Edits to a nanobody directed at nucleoid-associated protein KDK54_10330

The target was nucleoid-associated protein KDK54_10330 from Leptospiraceae.

Target sequence: MLGKKLGQLSDTLSKMKDMKKQMAAAQKRIALIRVTATAGAGMVDVTVSGDGIVTNIKIKKELFEGDDVKMLEDLILSATNEALKKSKEAMAHELKSVTGGMDTSELGKMFGLDGD

Starting nanobody, numbered sequentially along the chain: QVQLQESGGGLVQAGGSLRLSCAASGSISNINAMGWYRQAPGKEREFVAGITRNGEPVYADSVKGRFTISRDNAKNTVYLQMNSLKPEDTAVYYCAVDEDGYYVIFGSEGDALAYWGQGTQVTVSS

A model of the two together, with the target as the first chain:
Amino acid sequence: MLGKKLGQLSDTLSKMKDMKKQMAAAQKRIALIRVTATAGAGMVDVTVSGDGIVTNIKIKKELFEGDDVKMLEDLILSATNEALKKSKEAMAHELKSVTGGMDTSELGKMFGLDGD
Amino acid sequence: QVQLQESGGGLVQAGGSLRLSCAASGSISNINAMGWYRQAPGKEREFVAGITRNGEPVYADSVKGRFTISRDNAKNTVYLQMNSLKPEDTAVYYCAVDEDGYYVIFGSEGDALAYWGQGTQVTVSS
């Protein structure tokens, strides 16, 4: 490789290292995201992290005293799915800030990773 | 419409402790999450600690085990107990509040949080 081509390769490797570092930092911030959704007017609260982990469920005592297991299951399901949906939205927003507004499809094309 | 008032900053020797407080007033019925950020001279603002409306604390790695966040929902006040302080903890500390209801991003920029305090200086001498 001539010196000019080696310099271009070095620049490309440096840019890839910077992007890898920014993505690692974004992953740490994503793990700090917390999304809380509620169902049944506050009877069930579910919290999910930005990387998709259910971190907390809170159920009010009144729901236990009602002896309606089906309603409890439905409310947990509803709150969990809503929290997961919003968690994905929050993660997508955080990734856009790292990539300058580029979505994951554009990022893949930029690095040539998608094979298309 | 939310006003934030921070207090408790100051000068302390390394190994010492400080307790920061931030009281929220105004249209406070929609406070979802509260948190603390800090900015050292020449550096970007960074996340320190946050607490969800359900009381779940979240910490940056650099402060875990040394700092404790708590909130008093009756007073709409968040506290940051800072123990084992180090010179690298020197910064202006900002209280921030998320008004919008169902999620919070405790990221380093914190631009998803709606309201910010004026900041309180914490200086840790070696």

All structures and binding effects were predictions from modelled interfaces, and none was measured.

1. The first mutant combined Y103N+G107F in CDR3, where Y103 had rested against target V35 and G107 had only grazed target R29. With these edits, predicted binding came out stronger than for the starting design, and the mutant became the baseline. N103 lay against target R34 and hydrogen-bonded to its backbone, while F107 met the target helix at A90 and H93. Backbone pairing and burial of the new aromatic ring could each have helped, but their effects were not separated.

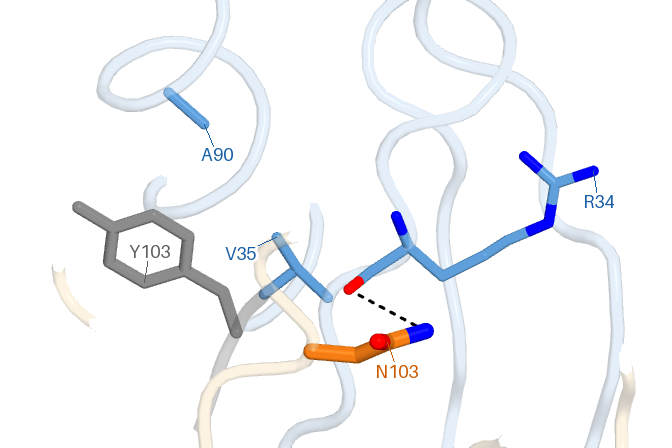
Close-up of Y103N, with the old side chain in gray, the new one in orange, and target R34, V35 and A90 in blue. Here and below, any dashes link polar atoms that lie close in one sampled model; only those that persist from model to model count as bonds in the text.

2. N32V replaced a CDR1 asparagine that had brushed target T36. Carrying this edit, the binder was predicted to bind worse than the baseline, so N32 stayed. The mutant could not be placed reliably on the target, and the faint original contact did not explain the loss.

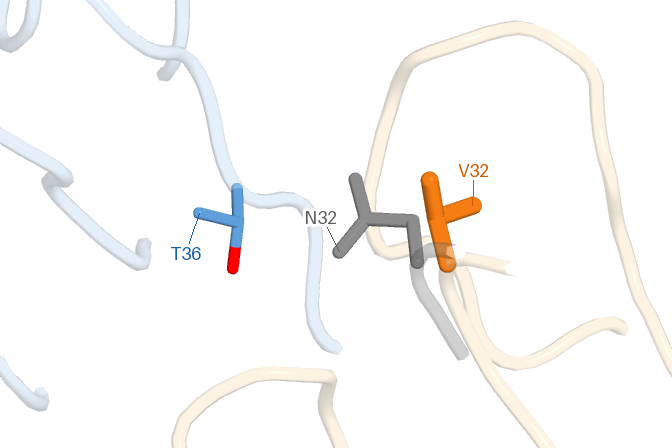
Close-up of N32V beside target T36.

3. E109D shortened a CDR3 glutamate that had no consistent partner on the target. The mutant's computed affinity was similar to that of the baseline, and the edit was not kept. D109 skimmed target H93, binder D111 settled against that histidine, and binder I105 gained a backbone hydrogen bond with target R34. Exchanging one acid for another preserved the charge, which may be why little changed overall.

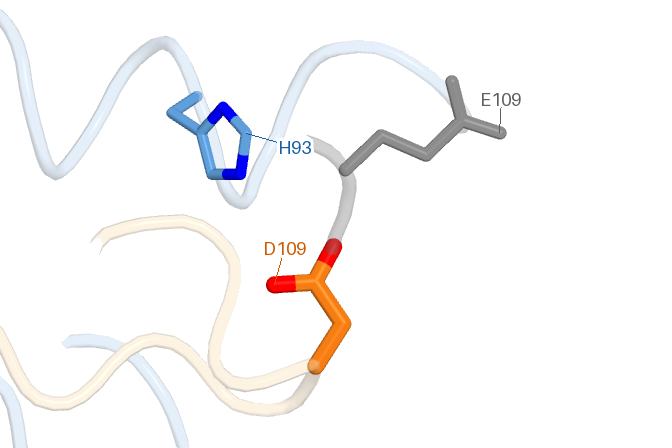
Close-up of E109D beside target H93.

4. E109R gave the same unpartnered position a long, positively charged side chain. The edit appeared to leave predicted affinity higher, and it entered the baseline. R109 formed a salt bridge with target E94 and the pose shifted. Binder V104 now met target V35, binder F106 met target A90, and binder I105 paired with the backbone of target R34. A basic residue probably suited the neighbourhood of E94 better than either acid had.

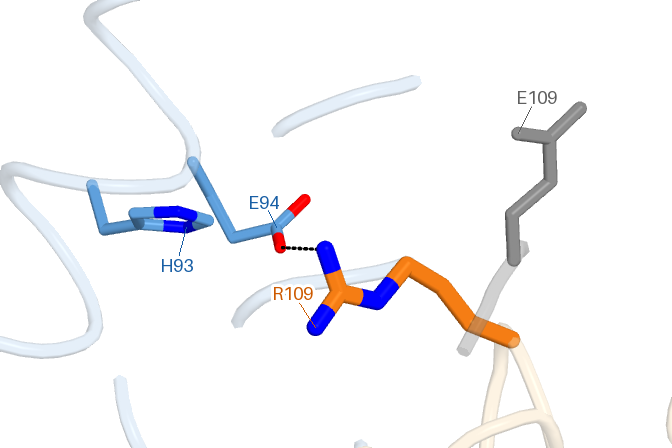
Close-up of E109R with target H93 and E94.

5. E56K reversed the charge of a CDR2 glutamate that had lain against target R34 and T55, forming a salt bridge to the former and a hydrogen bond to the latter. With E56K, modelled binding came out far weaker than for the baseline, and the edit was discarded. No dependable pose emerged. Lysine could not replace the salt bridge and would probably have been repelled by the arginine.

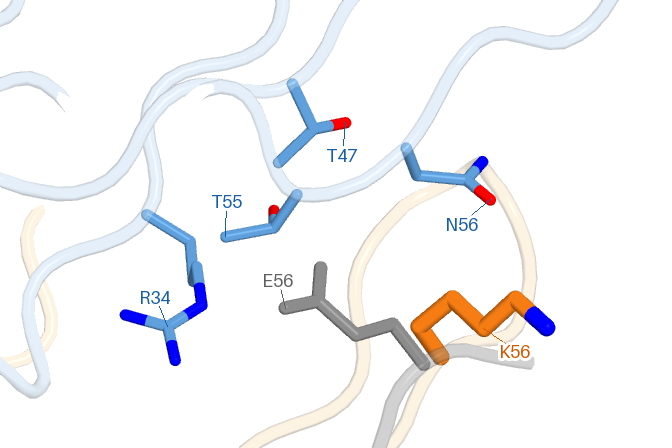
Close-up of E56K with target R34, T47, T55 and N56.

6. N54T+F106I altered two loops: N54 in CDR2 had touched target K58, and F106 in CDR3 had covered target I33, A90 and E94. Carrying both edits, the binder was expected to bind worse than the baseline, and neither was retained. T54 still touched K58 and added a hydrogen bond to target N56, but I106 did not reach A90, and binder V58 lost contact with target L32. Reduced hydrophobic packing may have outweighed the new bond, although neither edit was tested alone.

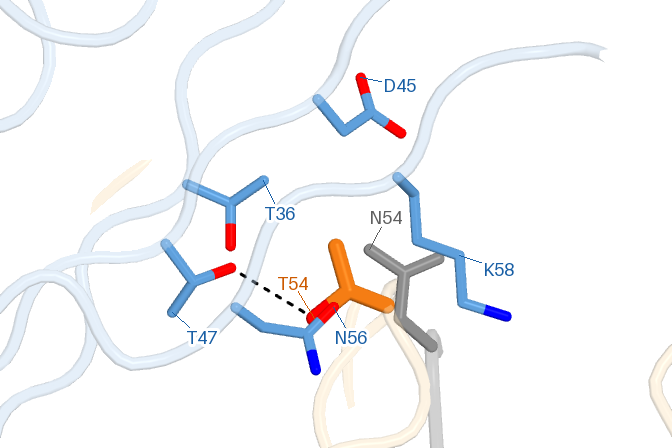
Close-up of N54T with target residues including T47, N56 and K58.

7. In T52L+N103R, the replaced CDR2 threonine had leaned on target R34, and the CDR3 asparagine had by then paired with the backbone of target T36. The mutant's predicted affinity was higher than that of the baseline, and both edits were carried forward. L52 remained against R34, which R103 only grazed, and binder N54 gained packing and a hydrogen bond with target N56. Leucine may have better matched the aliphatic stem of R34, but the gain could be assigned only to the pair.

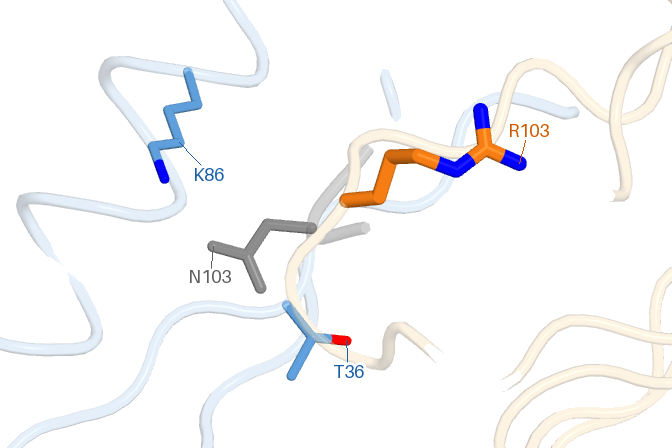
Close-up of N103R with target T36 and K86.

8. E56V+D98N removed two binder acids. E56 had held the salt bridge to target R34 and the hydrogen bond to target T55, whereas D98 in CDR3 had made no lasting contact. The pair seemed to leave computed affinity far lower, and the baseline stood. The model gave no trustworthy placement. Loss of the glutamate's polar contacts was a plausible cause, though this mutant could not exclude a role for D98N.

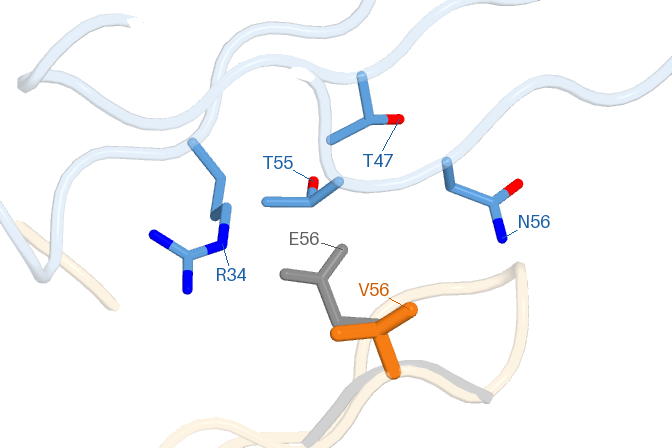
Close-up of E56V with target R34, T47, T55 and N56.

9. V104W enlarged a CDR3 valine that had sat against V35 on a target strand. With V104W, predicted binding came out much weaker than for the baseline, so valine was kept. The mutant found no well-defined position on the target. The indole was probably too bulky for a site immediately beside the backbone pairing of binder I105.

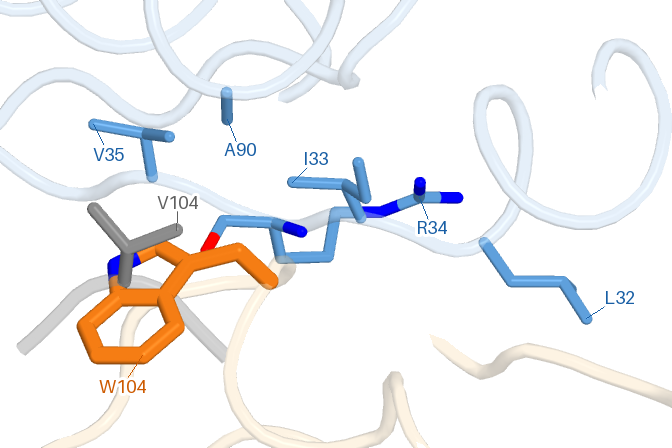
Close-up of V104W with target L32, I33, R34, V35 and A90.

10. E56V was next made alone, removing the carboxylate that had engaged target R34 and T55. Carrying this single edit, the binder was predicted to bind far worse than the baseline, which was unchanged. Again no reliable pose was found, so D98N was not needed for a large loss. The results for valine and lysine together suggested that the site depended on the glutamate's charge and hydrogen bonding.

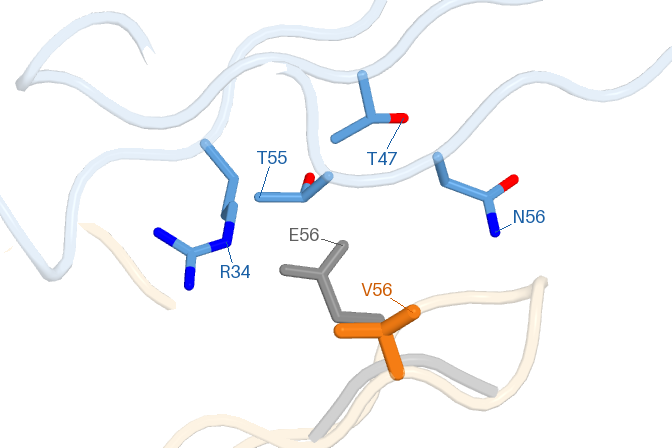
Close-up of E56V near target R34, T47, T55 and N56.

11. I105F placed an aromatic ring on the CDR3 residue whose backbone had hydrogen-bonded to that of target R34. The mutant's modelled affinity was far lower than that of the baseline, and the edit was dropped. F105 kept the same backbone bond, so the contacts did not account for the loss. The β-branched isoleucine may have helped to hold the loop in an extended shape.

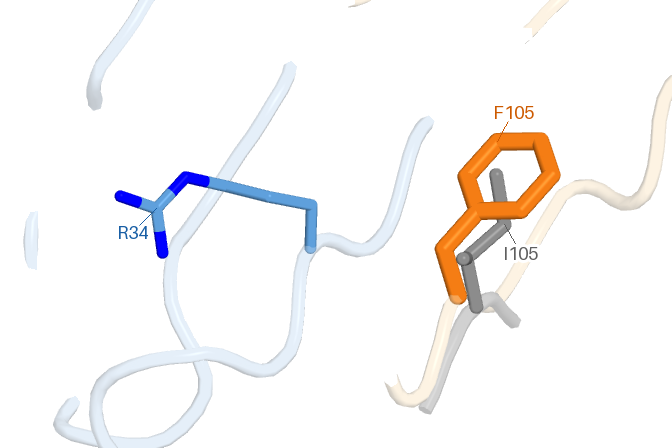
Close-up of I105F beside target R34.

12. L52D+N54H changed two CDR2 residues: L52 had rested on target R34, and N54 had touched and hydrogen-bonded to target N56. The edits appeared to leave predicted affinity much lower, and the pair was not adopted. D52 only brushed target T47, while H54 lay against target D45, N56 and K58. Binder E56 lost its hold on target R34 and T55 and bonded to N56 instead. A second acid near E56 may have displaced it, though this mutant alone could not apportion the loss.

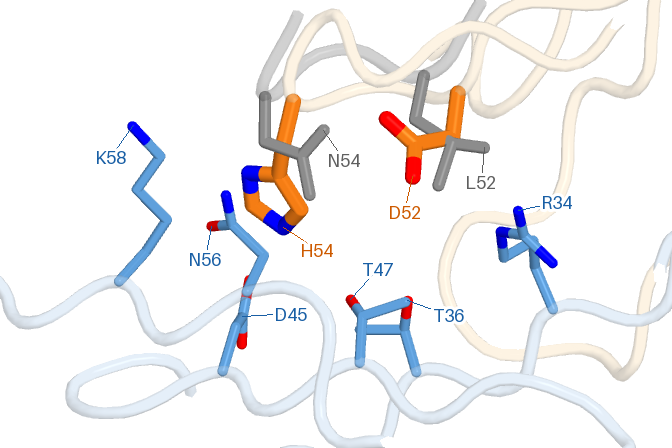
Close-up of L52D+N54H with target R34, T36, D45, T47, N56 and K58.

13. Y102W replaced a CDR3 tyrosine that had spanned target T36, T38 and D45 and hydrogen-bonded to the aspartate. With Y102W, computed binding came out far weaker than for the baseline, and tyrosine remained. W102 retained only a glancing contact with T36. Although also aromatic, tryptophan lacked the hydroxyl and presumably could not fit its wider ring against the same strand surface.

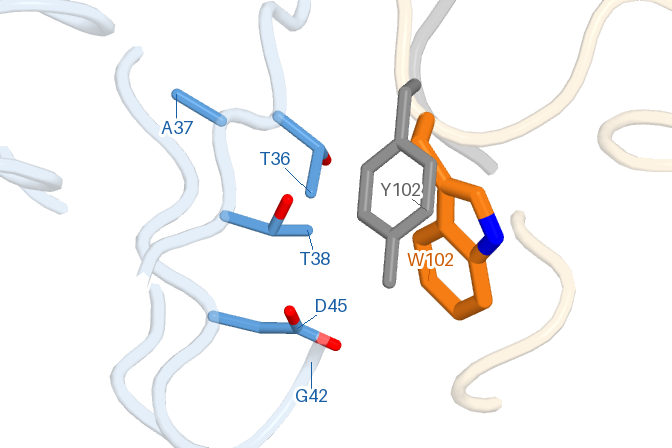
Close-up of Y102W with target T36, A37, T38, G42 and D45.

14. N54H was then made alone, replacing the asparagine that had bonded to target N56. Carrying N54H, the binder was expected to bind better than the baseline, and the edit was adopted. H54 lay against target T47 and N56, and the broader contact of its ring may have more than repaid the lost hydrogen bond. This result pointed to L52D as the damaging edit in mutant 12.

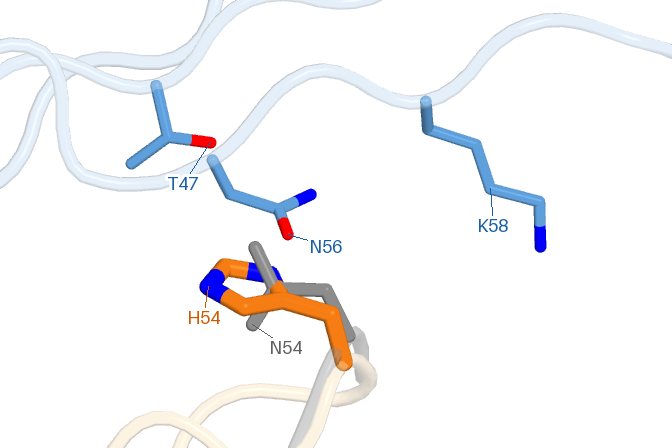
Close-up of N54H with target T47, N56 and K58.

15. H54N+S108L reverted the histidine that had touched target T47 and N56, and enlarged a CDR3 serine that had adjoined target R29. The mutant's predicted affinity was far below that of the baseline, and both edits were rejected. No credible pose was obtained. The reversion presumably surrendered the preceding gain, but the earlier baseline with N54 had docked and differed only at position 108. Leucine was therefore implicated, perhaps because it crowded R29.

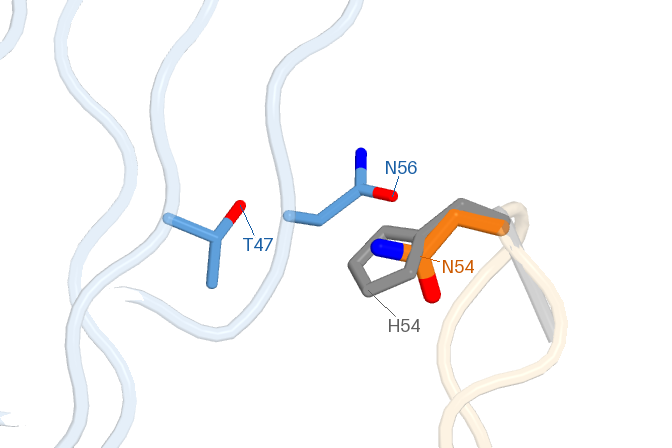
Close-up of H54N with target T47 and N56.

16. L113W enlarged a CDR3 leucine that had made no persistent contact with the target. The edit seemed to leave modelled affinity lower, and the baseline was retained. W113 also lacked a regular partner, yet binder H54 moved from target T47 and N56 to target D45 and K58, and binder E56 lost its packing against target R34. The effect was probably indirect, passing through loop shape or binder orientation.

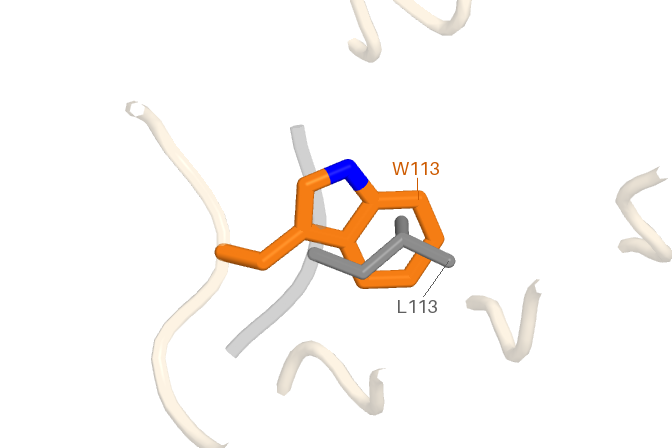
Close-up of L113W, with no target residue near enough to be drawn.

The best design was mutant 14, which carried T52L+N54H+Y103R+G107F+E109R and was predicted to bind far better than the starting nanobody, with a confidently modelled interface.

Final sequence: QVQLQESGGGLVQAGGSLRLSCAASGSISNINAMGWYRQAPGKEREFVAGILRHGEPVYADSVKGRFTISRDNAKNTVYLQMNSLKPEDTAVYYCAVDEDGYRVIFFSRGDALAYWGQGTQVTVSS

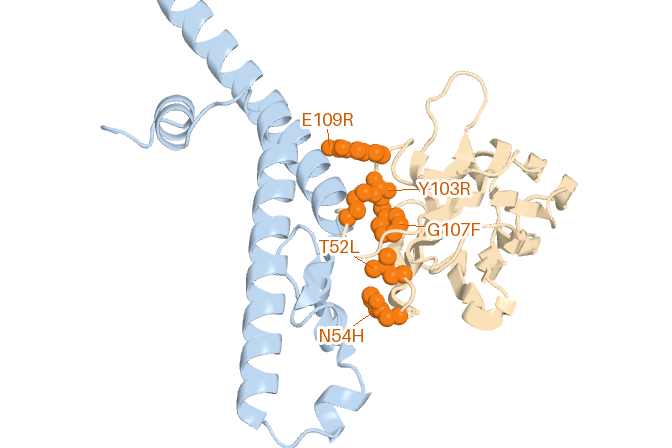
The final complex, with the target in pale blue, the binder in pale orange, and side chains that differ from the start as orange spheres.

Overall, the predictions favored a binder built around target R34. Binder I105 paired with its backbone, binder L52, V58 and F107 surrounded it with hydrophobic side chains, and binder E56 supplied a complementary acid that also bonded to target T55. Along the target strands, the preferred binder residues were tyrosine at 102, bonding to D45, a compact valine at 104 against V35, and histidine at 54 against T47 and N56.

On the target helices, the predictions favored arginine at binder position 109, opposite E94, and a small serine at 108, beside R29. Phenylalanines at 106 and 107 provided further packing, although they and R103 were tested only in paired edits. The framework contacts of F47 with target L32 and D61 with target K28 went untested.

The predictions argued against removing the acid at 56, adding one at 52, or placing valine at 32. They also disfavored the bulkier replacements tried at 102, 104, 105, 108 and 113, even where the original residue had no steady contact with the target.